Substitutions in a minibinder against a DinB superfamily protein

The target is a DinB superfamily protein from Bacteroidota.

Target sequence: MSRKIVENIIVQLRDIQNGKTWYDDNLENKIEPISETQAFERPIPEVHSAAELIYHIWVWRMHAIKLLRGQESKLSIESPENWKSNEALKKMGWKKLKADLRESQTELIAFLSDKNDDYLENNTYKPNHALKYLVEGIIHHDLYHLGQIGITIKLLDMDR

Starting binder sequence: DDDDLEQVRELAKILYQLMEKMMKIEIKLMERRNEADEKDDEDAEEEIEDLKEQLEDIKEEMKEIAREGIKNIKSPQMKEVIQEVLEVFDMIFE

Co-folded model of the target and the binder:
Amino acid sequence: MSRKIVENIIVQLRDIQNGKTWYDDNLENKIEPISETQAFERPIPEVHSAAELIYHIWVWRMHAIKLLRGQESKLSIESPENWKSNEALKKMGWKKLKADLRESQTELIAFLSDKNDDYLENNTYKPNHALKYLVEGIIHHDLYHLGQIGITIKLLDMDR
Amino acid sequence: DDDDLEQVRELAKILYQLMEKMMKIEIKLMERRNEADEKDDEDAEEEIEDLKEQLEDIKEEMKEIAREGIKNIKSPQMKEVIQEVLEVFDMIFE
Repeated sequence: MSRKIVENIIVQLRDIQNGKTWYDDNLENKIEPISETQAFERPIPEVHSAAELIYHIWVWRMHAIKLLRGQESKLSIESPENWKSNEALKKMGWKKLKADLRESQTELIAFLSDKNDDYLENNTYKPNHALKYLVEGIIHHDLYHLGQIGITIKLLDMDR
Repeated sequence: DDDDLEQVRELAKILYQLMEKMMKIEIKLMERRNEADEKDDEDAEEEIEDLKEQLEDIKEEMKEIAREGIKNIKSPQMKEVIQEVLEVFDMIFE
């Protein structure tokens, strides 16, 4: 059975997390230099902190993993779990947030590693919505927020 | 240099908010691209075309805002940030 779609998705997921994207290195390169003090800092009220952004990436990855497994998961832009405050995230801790992000990527890739293209094309996460589109959505979601993390870091560095 | 910082913060805020808007439209587009034929082709195709047009309009708006905003920024570092953000979006929409 063909695995070309699955293999391409796995490559993209790896590149975003700890490989080389065309424009920017990856999530690891962005978050590794961030100190615990900076992690929870919004440079301006309208721009999320690094902690807020990687938590947000993580929660959508966990949502997608449940749906890929055929399990129930309810997450929307209106859900309280969509974003957490920096106060709540400080209590969780920067090291834990980074570890959770890394574990979510490992789990997602591990799940996909034994799947073929038919699994993604012929199963759905909701009526008329193939799993392929769910995973492609997570890739785009990760990329958008990687860009936002870059903005957050650059603005914080300008102030210091 | 204080003027640069204020202009950069305002530019970054606008671009950040446009990125959020694009992501919301992209999610809607992915939900409508569904190849299952439960939906009437007519309705789905029309909405997909409208969403694609909205994405192109925002992409062009981001480029224009960045081009205009860069003219007023002296710091090479902040010009580079704006360019990096736009390049990430070009990669997403290739």

All structures here are models, and all binding effects are predicted from them rather than measured.

Mutant 1. V85L replaces a binder valine in helix 3 that rests on target I151. Predicted affinity is essentially unchanged. Leucine meets the same residue, so its extra carbon appears to add little. The starting design remains the parent sequence.

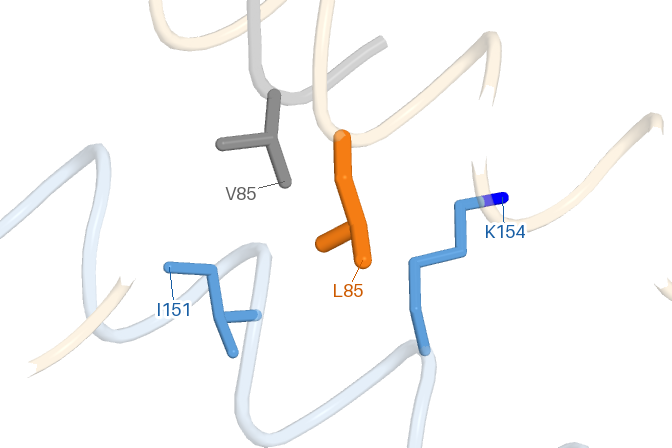
V85L beside target I151 and K154, with the old binder overlaid on the new pose (old side chain gray, new one orange, target residues blue). These views use one predicted model apiece and draw its polar contacts as dashes; a bond that most other predictions lack is treated as absent in the text.

Mutant 2. A12R and E20M alter helix 1, where A12 packs against target L155 and E20 hydrogen-bonds to target Q148. The pair is predicted to diminish binding sharply. No reliable binding pose emerges, so new contacts cannot be assigned. A long, charged arginine may not fit where alanine sat, though the substitutions are not separated here. Neither is kept.

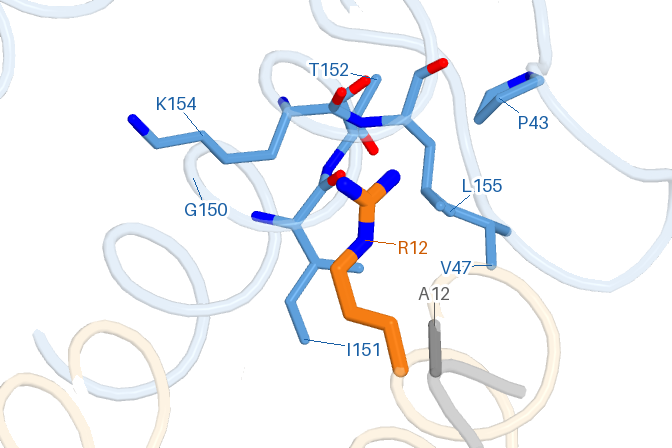
A12R overlaid on the earlier pose, near target V47, I151, K154 and L155.

Mutant 3. E20Q changes the hydrogen-bond partner of target Q148, and V88T changes a helix 3 contact with target Y23. The mutant performs like the parent sequence in silico and is not adopted. Q20 only grazes target H48 and Q148, while T88 touches target Y23 and G147. The E20 hydrogen bond seems dispensable.

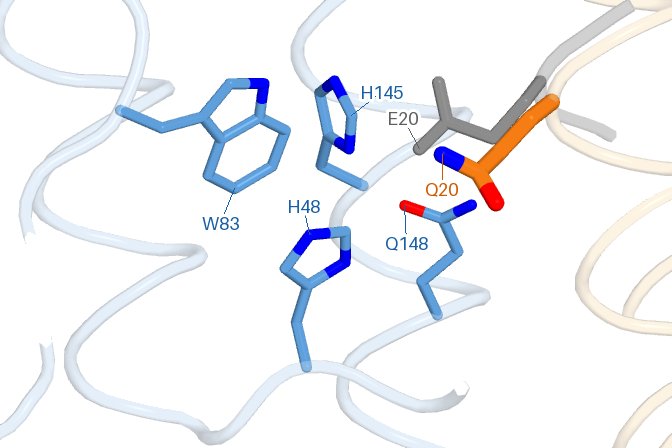
E20Q with target H48, W83, H145 and Q148.

Mutant 4. E26F replaces a helix 1 glutamate lying against target Y144. No real change in affinity is expected. The phenylalanine packs on target H140 instead, apparently trading one contact for another of similar worth. The parent sequence stands.

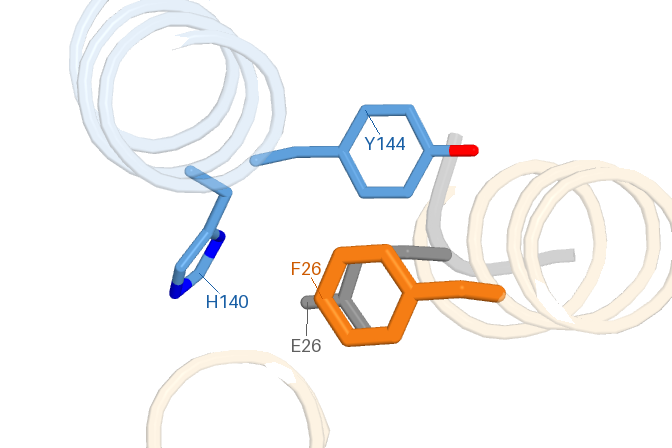
E26F with target H140 and Y144.

Mutant 5. E20Y is combined with M30G in helix 1. E20 bonds to target Q148, and M30 brushes target Y133, G137 and H140. Predicted affinity is lower, and both are dropped. Y20 packs on target H145, while G30 barely reaches target Y133. Glycine may destabilize the helix, or tyrosine may be too bulky; their effects cannot be separated.

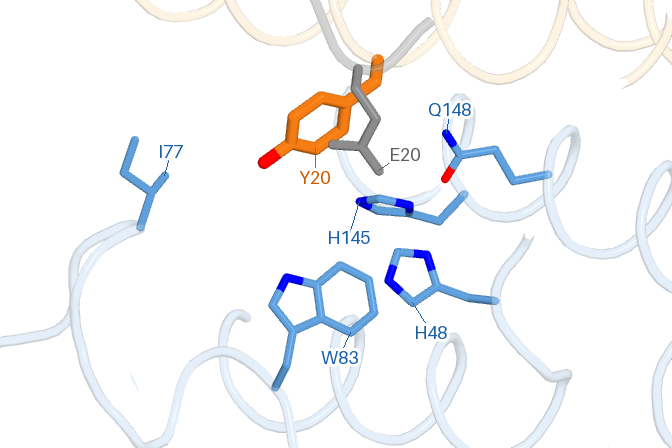
E20Y with target H48, I77, W83, H145 and Q148.

Mutant 6. M22L swaps a helix 1 methionine that leans on target Y144. Predicted binding holds level. L22 has no consistent target contact, but the binder backbone at M19 and E20 gains hydrogen bonds to target Y144, which may compensate. The substitution is not kept.

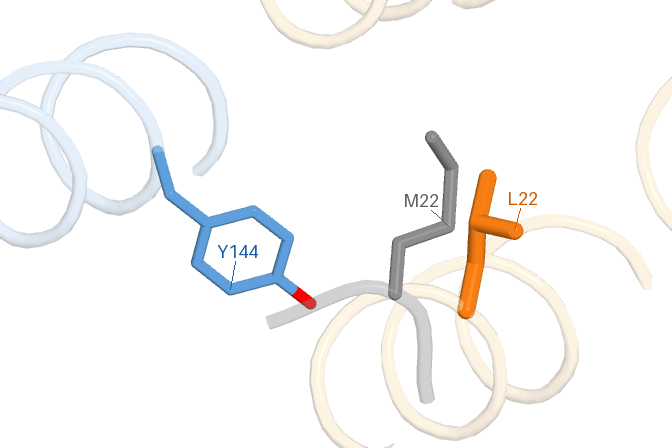
M22L beside target Y144.

Mutant 7. Y16S and F89Y are made together. In helix 1, Y16 packs against target V47, H48 and Q148 and hydrogen-bonds to both the backbone and side chain of H48; F89, in helix 3, has no stable target contact. This mutant underperforms in silico and is discarded. S16 merely skims target E46 and V47, while Y89 reaches target I151. Losing the ring and polar contacts of Y16 is the likelier cause.

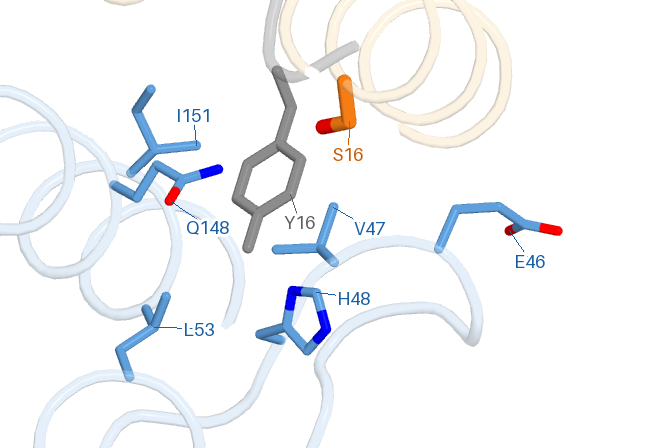
Y16S with target E46, V47, H48, L53, Q148 and I151.

Mutant 8. V88M lengthens the helix 3 side chain that touches target Y23. It is predicted to boost binding. M88 lies on target G147, and binder E26 gains contact with target H140. Glycine leaves room on a helix surface, which a long, flexible methionine plausibly fills better than valine or threonine. This mutant becomes the parent sequence.

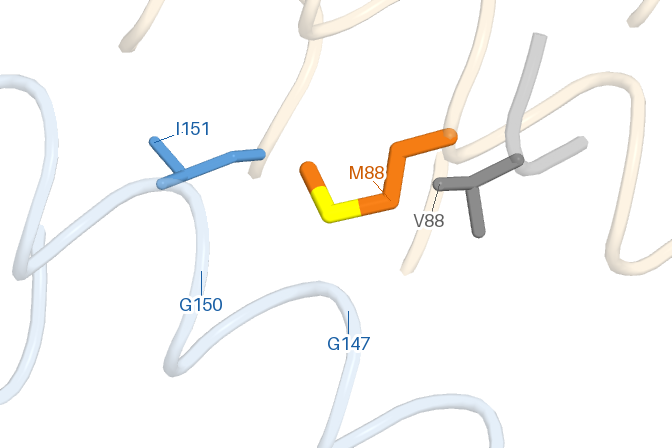
V88M near target G147, G150 and I151, with the old binder overlaid on the new pose.

Mutant 9. N34S and V81I sit in helices 1 and 3. In the current parent sequence, N34 hydrogen-bonds to the backbone of target N128 and packs on target H129 and Y133, while V81 touches target K154 and M158. Together they are expected to enhance affinity. S34 keeps those contacts and adds a bond to the target A130 backbone; I81 packs on target M158. Binder R9, R33 and I92 gain contacts with target M158, Y133 and L146, respectively. A smaller residue at 34 may let the helix settle closer, or isoleucine may pack better, but neither is isolated. Both are carried forward.

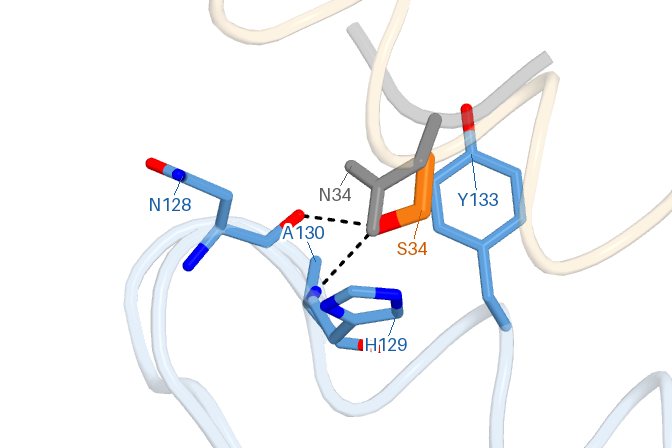
N34S with target N128, H129, A130 and Y133.

Mutant 10. A12Y alone replaces the alanine facing target L155. Predicted affinity is far lower. Y12 touches target I151, K154 and L155, but binder R9 loses target M158, M19 loses target I151, and Y16 loses its backbone bond to target Q148. The ring probably wedges helix 1 out of position, consistent with the earlier arginine result. A12 stays.

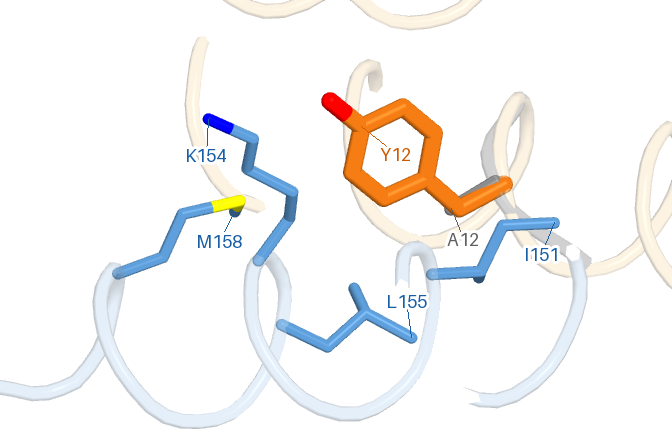
A12Y with target I151, K154, L155 and M158.

Mutant 11. E26D and S34A each trim a helix 1 side chain. E26 now packs against and hydrogen-bonds to target H140 and Y144, while S34 bonds to the target N128 and A130 backbone and touches target H129 and Y133. The mutant outperforms the parent sequence in silico. D26 preserves the glutamate's contacts, and A34 keeps its packing without the hydrogen bonds. Binder D37 gains a salt bridge to target K132 and packing on target Y133. Alanine's helix preference or aspartate's lower flexibility could contribute, and the serine's bonds appear unnecessary. Both substitutions join the parent sequence.

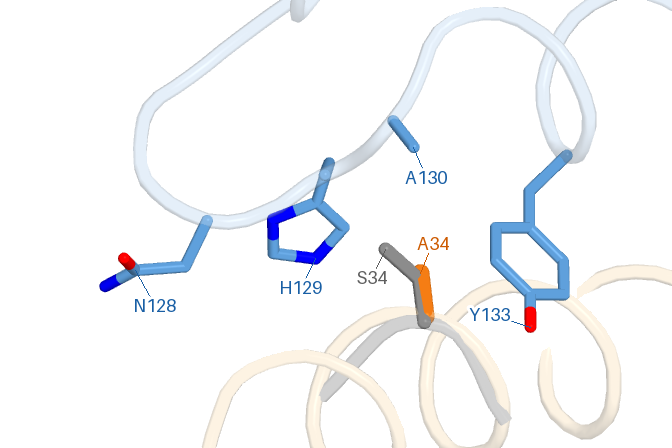
S34A with target N128, H129, A130 and Y133.

Mutant 12. M91I changes a helix 3 residue that only lightly touches target W22 and Y23. It is expected to reduce affinity and is not retained. I91 packs on both rings, yet binder M19 loses target I151. The stiffer, branched side chain may shift the binder, gaining peripheral contact at the expense of a central one.

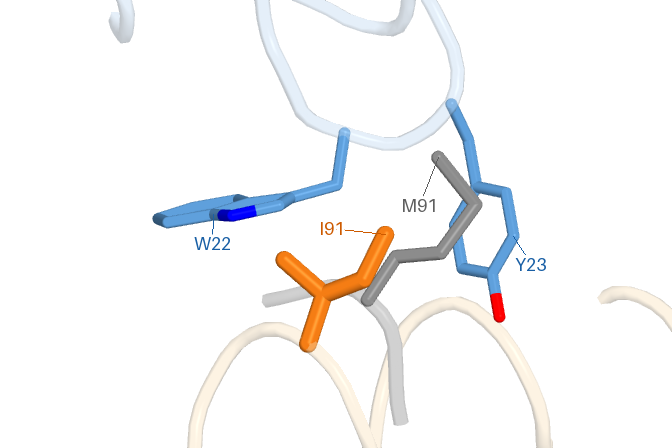
M91I with target W22 and Y23.

Mutant 13. M19Y replaces a helix 1 methionine nestled against target G147, Q148 and I151, and E87K alters a helix 3 residue with no persistent target contact. The combination is predicted to diminish binding. Y19 meets target Y144 and G147, and K87 meets target Y23. Binder M88 loses target G147, M23 loses target H141, and Y16 loses its backbone bond to target Q148. Crowding by the tyrosine is plausible, though lysine may contribute. The parent sequence is unchanged.

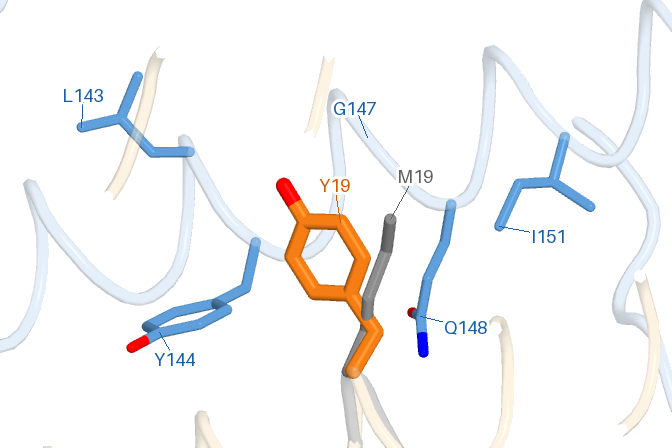
M19Y with target L143, Y144, G147, Q148 and I151.

Mutant 14. A12Y, at the contact with target L155, is paired with R33Q. R33, also in helix 1, packs on target Y133 and forms a salt bridge with target E136. The mutant underperforms by a wide margin in silico and is set aside. Y12 spreads over target I151, K154, L155 and M158. Q33 keeps its packing but loses the salt bridge, and binder D37 loses its bridge to target K132. Since A12Y alone causes a large predicted drop, it probably accounts for much of this one.

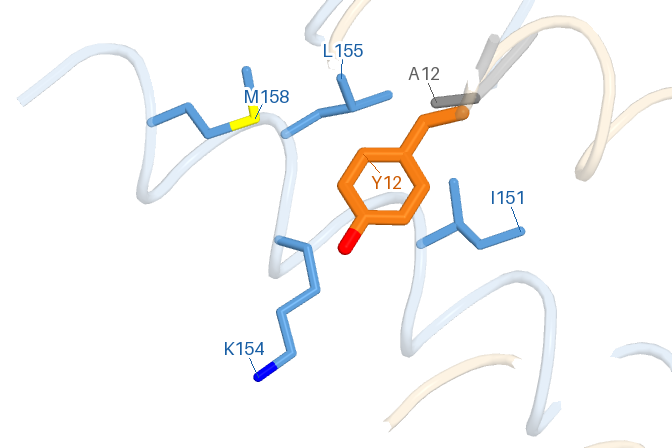
A12Y in the double mutant, with target I151, K154, L155 and M158.

Mutant 15. L5A shortens a helix 1 contact with target M158, and E20M removes the hydrogen bond to target Q148. Predicted affinity stays about the same, and neither is adopted. A5 still touches target M158, while M20 packs on target H145. This apparent tolerance of methionine points to A12R as the main problem in mutant 2.

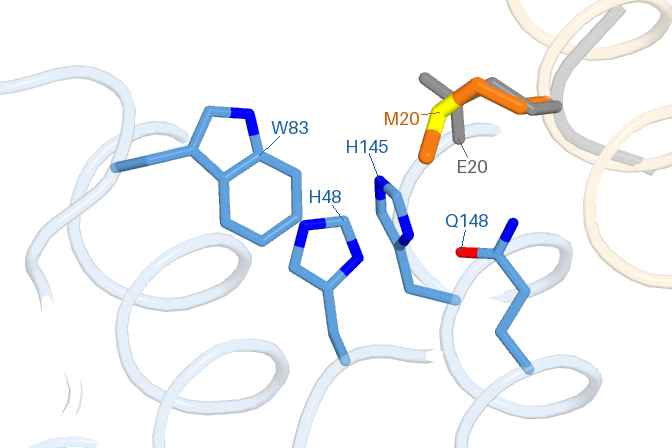
E20M with target H48, W83, H145 and Q148.

The best design is mutant 11, which differs from the start by E26D, N34A, V81I and V88M. Its predicted affinity is far higher than that of the starting binder, and its interface is modelled with confidence.

Final binder sequence: DDDDLEQVRELAKILYQLMEKMMKIDIKLMERRAEADEKDDEDAEEEIEDLKEQLEDIKEEMKEIAREGIKNIKSPQMKEIIQEVLEMFDMIFE

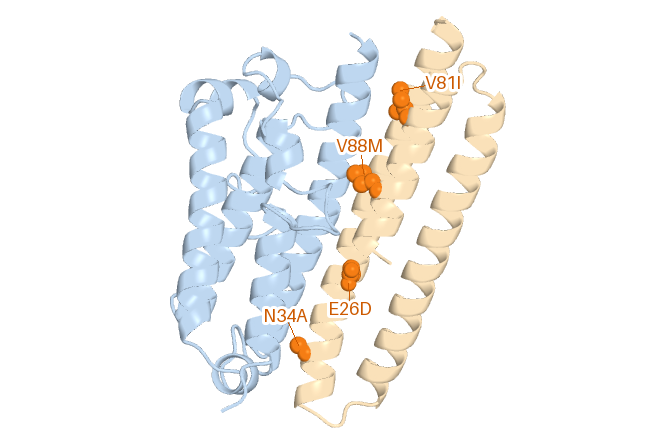
The final complex, with the target pale blue, the binder pale orange and side chains that differ from the start as orange spheres.

The predictions favor a close fit of binder helices 1 and 3 against the target stretch from H140 to M158. They prefer alanine at binder position 12 facing target L155, tyrosine at 16 to pack and hydrogen-bond around target V47, H48 and Q148, and flexible methionines at 19 and 88 over target G147. Only V88M shows a predicted gain on its own.

Paired substitutions support isoleucine at binder position 81 against target M158, aspartate at 26 bonding to target H140 and Y144, and a small residue at 34 against target H129 and Y133. Nearby, binder R33 and D37 complement the charges of target E136 and K132. Binder positions 5, 20, 22 and 85 tolerate some variation.

Above all, the predictions argue against bulk at binder position 12. They also disfavor isoleucine at 91 and, less certainly because each came with another substitution, serine at 16, tyrosine at 19 or 20, and glycine at 30. An added contact appears to help little if it displaces the central packing.